# Side-chain edits in a minibinder against a DUF306 protein

This site on a DUF306 domain-containing protein from Sphingomonadaceae posed a mixed chemical problem. A binder had to cover small nonpolar side chains, mainly proline and alanine, while satisfying an exposed strand edge and accommodating the charged and polar groups around them.

Target sequence: MRAAFLAFCLLSPLSACSIQGEDSPLSRTTWRFALIDGQPPDSRDARLSFEGRKVGVQVGCNRMDGPWRIEEERLIAGPLALTEMTCTRPAWDQEKAVNALLVATPRFAIEGNHMILQSSGHTAELVREGGPIERPTDTAEGR

Starting binder, 75 residues: NDLSEEELERMFKNAEEFFRKFFGAARVEVSGLEYDPDNGNIGYAKYKMFDEKGKMKKYFLFMSREMIEQFVNAQ

Predicted starting complex, target first:
């Protein structure tokens, strides 16, 4: 088994630590959850963000953080460190669903300001905060 | 599904080292692996993170079964 994908960053190759932040459609983006398994989130602040080498997510009362990367339109997130707080019932169910979704290597699809994350067991629909970006894939050519 | 005591200890040590480096902590302790009763492909463990002054925060470490196996088999 090759478990070197994050160790590769930890060996201090400076350029490798920045790769996901420069060339990914998820890099430096923040998303609000619109639907979790077909239901609106209990908290309108339910959010997923990608900041450097960390993904952060908060759906219920706990925040999760951990490593992330992309492989062929799949989001590989985790392991996730989760704060230890007790949520009320609907937030617990949704928090568990999003946790399971994220660590199940979901496919992601982005269309404009919308993203769908989907695994065999769970689905989330999200809306981008801040609107479209003008990053390297949108670099004007010949202008 | 069940890890031996040796595999479990190895998983904890490897996860501790990974998160110590990833979060920049002075020390990390991982213990107590359980699987979600509603989804056996999802596991969680207790995890404590210490800073240089010895202040401790508690977390759960949420992992897929594949990640757990990667920590068991890490180099």
């Amino acid at each position: 088994m090759r478990a070197a994908f994050l160790a590769f960053c930890l060996l201090s190759p400076l350029s490798a630590c920045s790769i996901q932040g420069e060339d990914s459609p998820l890099s430096r983006t923040t998303w609000r959850f619109a639907l979790i398994d077909g239901q609106p989130p209990d908290s309108r602040d339910a959010r997923l963000s990608f900041e450097g080498r960390k993904v952060g997510v908060q759906v219920g009362c706990n925040r999760m953080d951990g490593p992330w990367r992309i492989e062929e339109e799949r989001l590989i997130a985790g392991p996730l460190a989760l704060t230890e707080m007790t949520c009320t019932r609907p937030a617990w169910d949704q928090e568990k669903a999003v946790n399971a979704l994220l660590v199940a290597t979901p496919r992601f699809a982005i269309e404009g300001n919308h993203m769908i994350l989907q695994s065999s067991g769970h689905t989330a629909e999200l809306v981008r905060e801040g609107g479209p970006i003008e990053r390297p894939t949108d670099t004007a050519e010949g202008r | 599904n069940d890890l031996s005591e040796e595999e479990l200890e190895r998983m904890f040590k490897n996860a501790e080292e990974f998160f110590r480096k990833f979060f920049g902590a002075a020390r990390v302790e991982v213990s107590g692996l359980e699987y979600d009763p509603d989804n056996g492909n999802i596991g969680y463990a207790k995890y404590k993170m210490f800073d240089e002054k010895g202040k401790m925060k508690k977390y759960f470490l949420f992992m897929s079964r594949e990640m757990i196996e990667q920590f068991v088999n890490a180099q």

All structures and changes in binding described here came from computation rather than experiment. Each variant was made from, and compared with, the template, meaning the best design at that point.

## D38→F

Binder loop residue D38, which formed a salt bridge with target K96, became phenylalanine. Predicted affinity fell, and the edit was dropped. The variant could not be placed reliably on the target, but losing a negative charge beside the lysine was a likely cause.

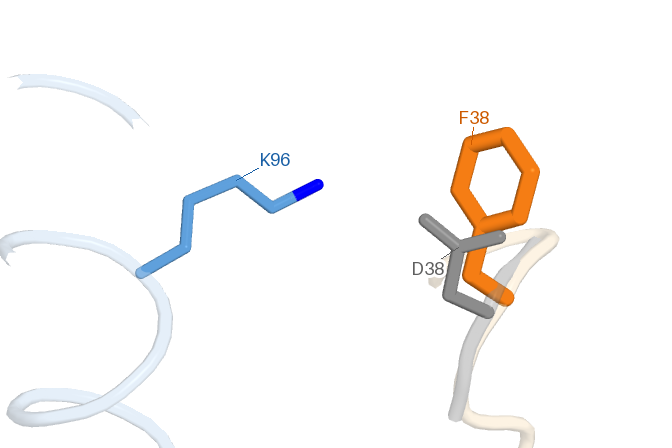
D38→F beside target K96, with the old side chain gray, the new one orange and the target's residues blue. Throughout, dashed lines are the polar contacts of just the one model drawn; some don't hold up in repeat predictions, and the text doesn't count them.

## F22→V

In the binder's first helix, F22 lay against target R53, K54, G66 and P67 and made a backbone hydrogen bond to R53. Replacing it with valine lowered predicted affinity, so F22 stayed. No dependable binding mode emerged. Valine was probably too short to span this patch, and it also suits helices less well.

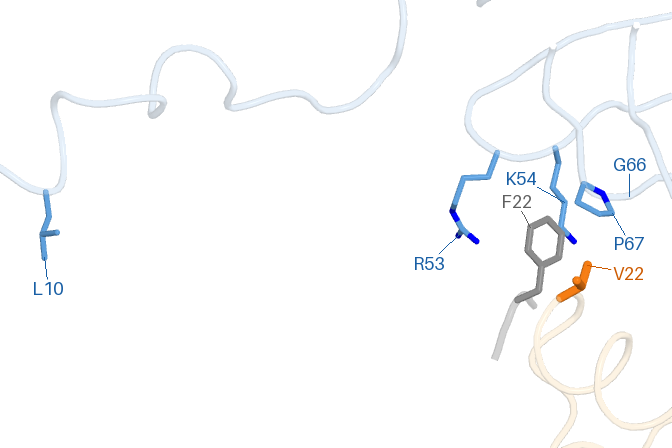
F22→V with target R53, K54, G66 and P67.

## F62→N

Asparagine replaced F62, a residue of the binder's fourth strand that touched target N99 and shared a backbone hydrogen bond with target L80. Predicted affinity held about level, and the template was retained. N62 kept both contacts and added a hydrogen bond to N99, which may only have offset the loss of the ring.

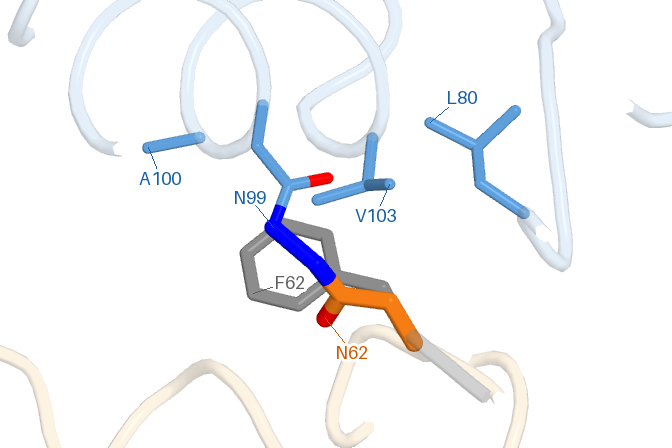
F62→N with target L80, N99, A100 and V103.

## F60→L

On the same strand, binder F60 paired its backbone with target L82 and rested against L82 and E84. With leucine there, predicted affinity hardly moved, and the edit was set aside. L60 preserved the L82 contacts but not the one with E84, while binder F23 lost touch with target D65 and A81. The ring at position 60 appeared dispensable.

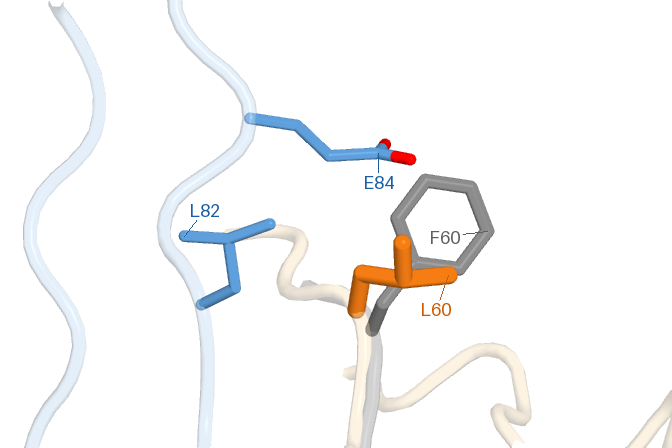
F60→L with target L82 and E84.

## N73→D

N73, in the binder's second helix, had no lasting contact with the target and was changed to aspartate. Predicted affinity was essentially unchanged, and the template stood. D73 found no steady partner either, which probably explained why the charge mattered little. Binder F60 lost its contact with target E84 at no evident cost.

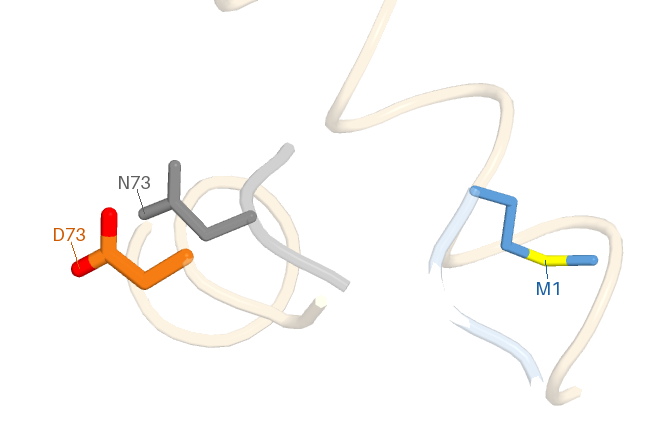
N73→D with target M1.

## D36→N

Binder D36, on the second strand, also formed a salt bridge with target K96. Exchanging it for asparagine brought a fall in predicted affinity, and the aspartate was kept. The variant's placement was uncertain. Because asparagine has nearly the same shape, the missing charge was the most plausible cause.

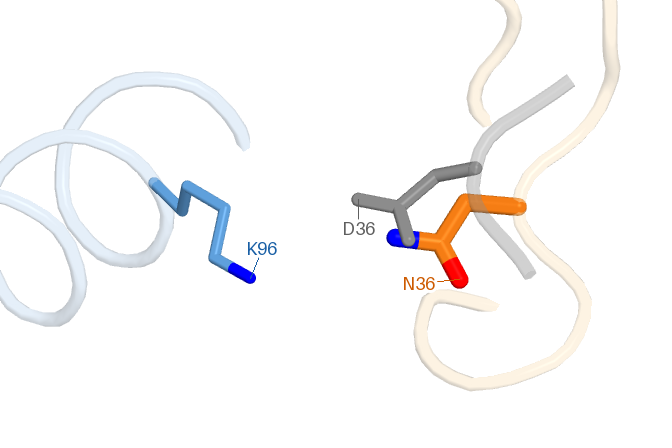
D36→N with target K96.

## F22→W

Tryptophan took the place of binder F22 over target R53, K54, G66 and P67. Predicted affinity fell, leaving the template as it was. The model gave no trustworthy arrangement of the complex. Together with the valine result, this suggested a patch matched to a phenyl ring, with little tolerance for smaller or bulkier groups.

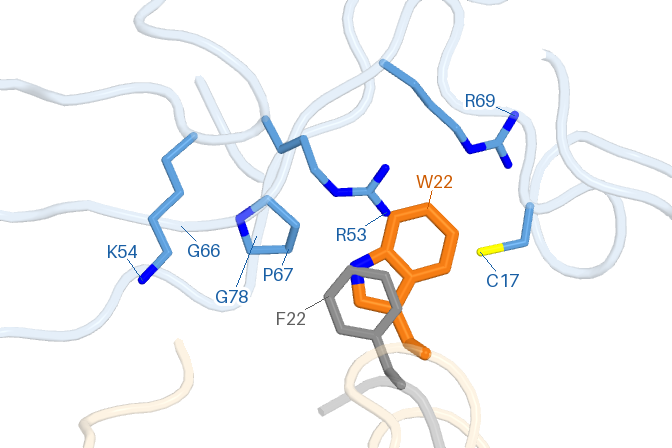
F22→W with target residues including R53, K54, G66 and P67.

## F18→V

F18, in the binder's first helix, covered target P67 and was shortened to valine. Predicted affinity fell sharply, and the edit was discarded. No new contacts could be assigned with confidence. Aromatic faces stack well on proline, and valine probably lacked the reach and flat surface to substitute.

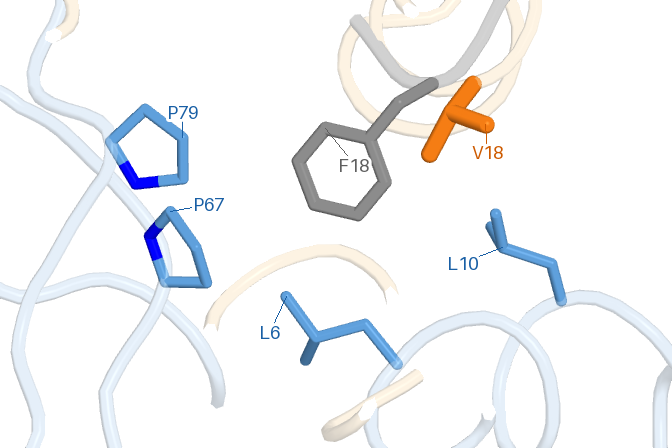
F18→V overlaid on the template's pose, with target L6, L10, P67 and P79.

## N39→Q

Binder loop residue N39, which only grazed target A100, was lengthened to glutamine. There was no appreciable change in predicted affinity, so N39 remained. Q39 formed a hydrogen bond with target H122, but such a bond may gain little over those both groups can make with water.

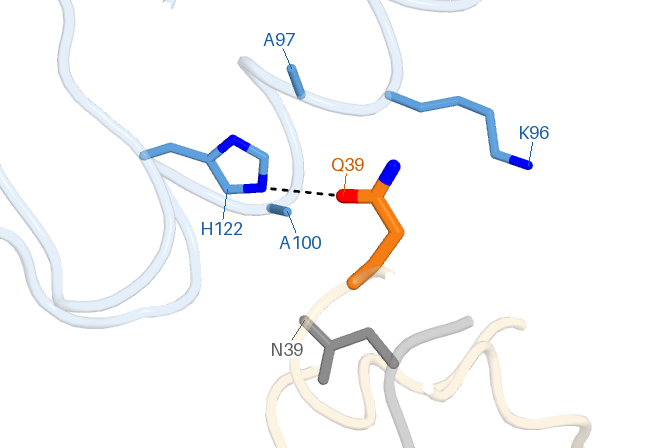
N39→Q with target K96, A97, A100 and H122.

## F19→H

Histidine replaced F19, which pressed against target P79 from the binder's first helix. Predicted affinity went down, and the edit was not kept. The complex was too uncertain to show new contacts. A more polar ring was probably a poor match for the hydrocarbon surface of proline.

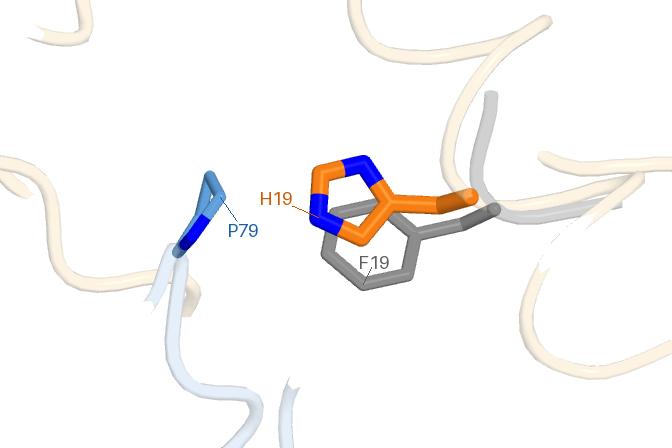
F19→H with target P79.

## N73→S

Binder N73, still without a stable target partner, became serine. Predicted affinity stayed much the same, and the template was unchanged. S73 made no persistent contact, and binder F23 parted from target D65. As with aspartate, the position seemed to contribute little to the interface.

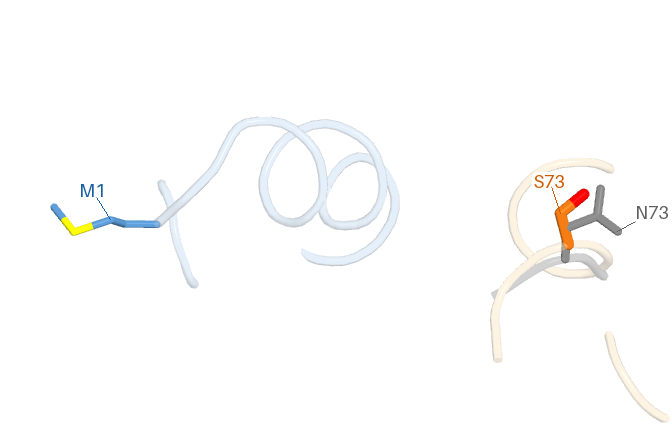
N73→S with target M1.

## Y59→E

Y59, on the binder's fourth strand, lay across target L82 and T83 and was changed to glutamate. A steep fall in predicted affinity followed, so the tyrosine stayed. The variant had no well-defined position on the target. Glutamate removed a broad packing surface and may also have been repelled by nearby target E84.

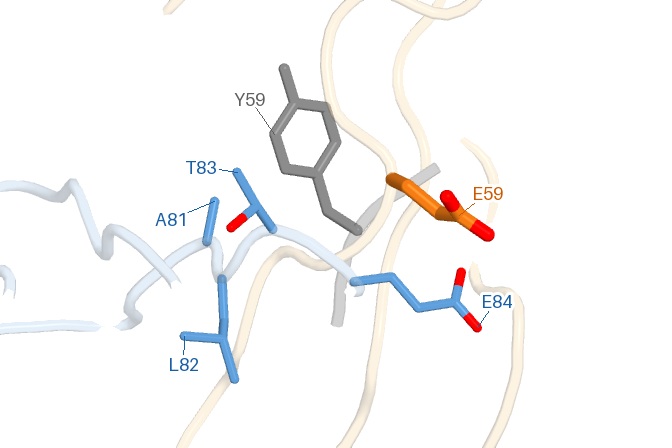
Y59→E overlaid on the template's pose, with target A81, L82, T83 and E84.

## F60→K

Lysine replaced binder F60, whose contacts were target L82 and E84. Predicted affinity rose, and this variant became the template. K60 kept the backbone hydrogen bond with L82 and lay against E84, although its packing on L82 was lost, as was that of binder F23 on target A81. Since leucine had made little difference, a positive charge near E84 was the likely advantage, though no salt bridge was seen.

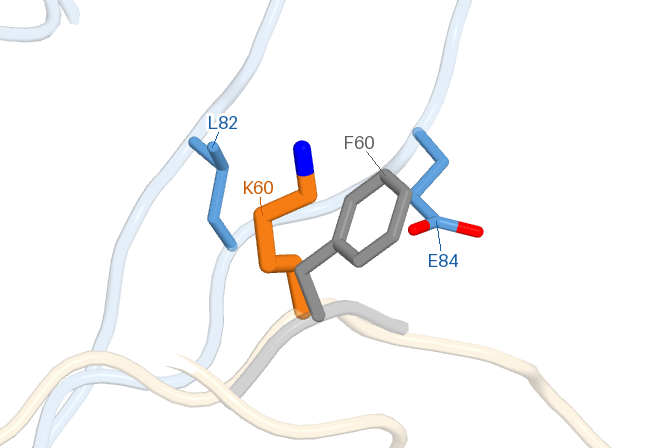
F60→K with target L82 and E84.

## F62→S

In the new template, binder F62 touched target L82 and N99 and paired its backbone with target L80. Changing it to serine raised predicted affinity greatly, and the edit was carried forward with K60.

S62 retained the L80 bond and the L82 contact and hydrogen-bonded to N99. Binder Y44 also gained a hydrogen bond to N99, and binder F23 regained target A81. Asparagine had bonded to N99 without benefit, so that bond alone seemed insufficient. Serine's small size may have let the surfaces settle together, although the two edits were made on different templates.

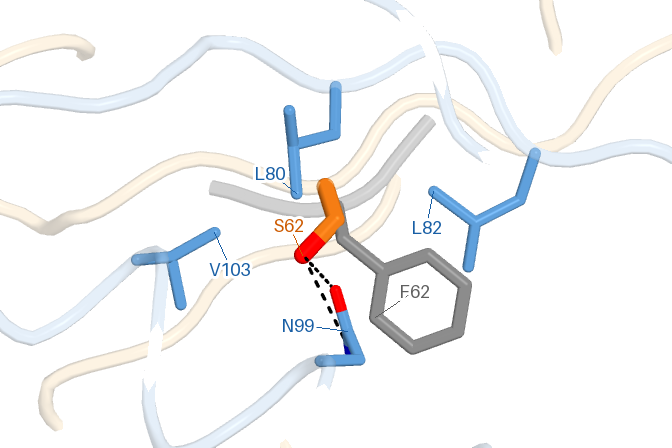
F62→S with target L80, L82, N99 and V103.

## F19→M

Binder F19, resting on target P79, was changed to methionine. Predicted affinity rose, and M19 joined the template. It maintained the P79 contact, and neighbouring binder F18 now reached that proline too. Unlike histidine, methionine kept the position nonpolar, and its flexibility may have made room for F18.

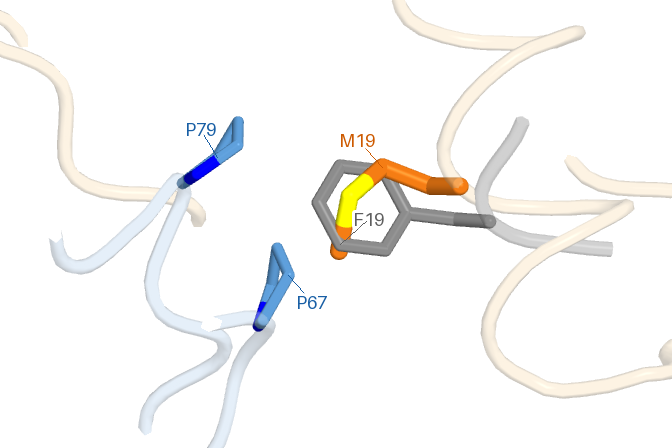
F19→M with target P67 and P79.

## F23→Q

Glutamine replaced F23, which contacted target D65 and A81 from the binder's first helix. Predicted affinity was roughly steady, and the edit was not adopted. Q23 merely brushed D65, suggesting that the ring's contacts had added little.

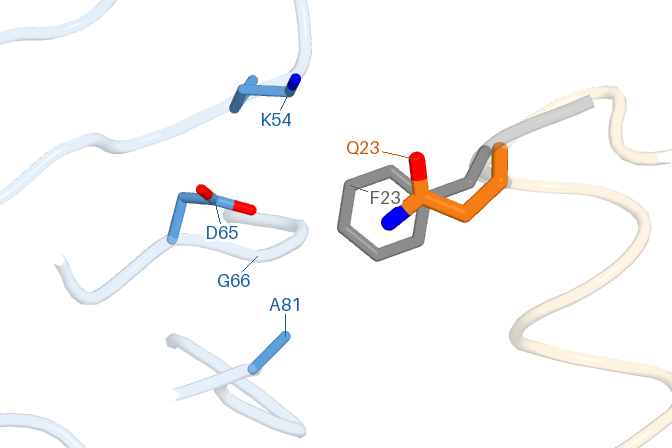
F23→Q with target K54, D65, G66 and A81.

## F19→M, F60→K and F62→S together

The best design overall carried these three edits. Its predicted affinity was far above that of the start, and its interface was modelled with confidence.

Final sequence: NDLSEEELERMFKNAEEFMRKFFGAARVEVSGLEYDPDNGNIGYAKYKMFDEKGKMKKYKLSMSREMIEQFVNAQ

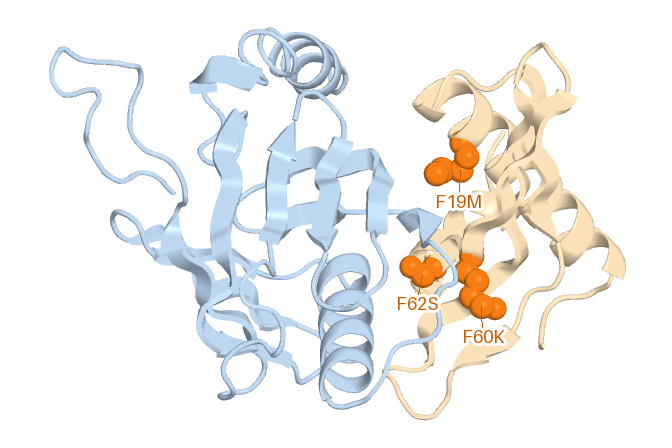
The whole final complex, with the target pale blue, the binder pale orange and the side chains changed by F19→M, F60→K and F62→S as orange spheres.

## What the target wanted from a binder

The predictions favored a binder strand paired with the backbone of target L80 and L82. Along that strand, they preferred tyrosine at 59 over target L82 and T83, lysine at 60 beside target E84, and a small, polar serine at 62, which shared target N99 with binder Y44.

On the binder's first helix, they favored nonpolar cover for target P67 and P79: phenylalanine at 18 and 22, and flexible methionine at 19. Aspartate was preferred at binder positions 36 and 38 near target K96, although only D36 retained its salt bridge in the final model.

Binder positions 23, 39 and 73 tolerated the polar replacements tried. The changes to avoid, according to the predictions, were shrinking binder F18, resizing F22, putting a polar ring at 19, removing either charge near target K96, and placing an acid at 59.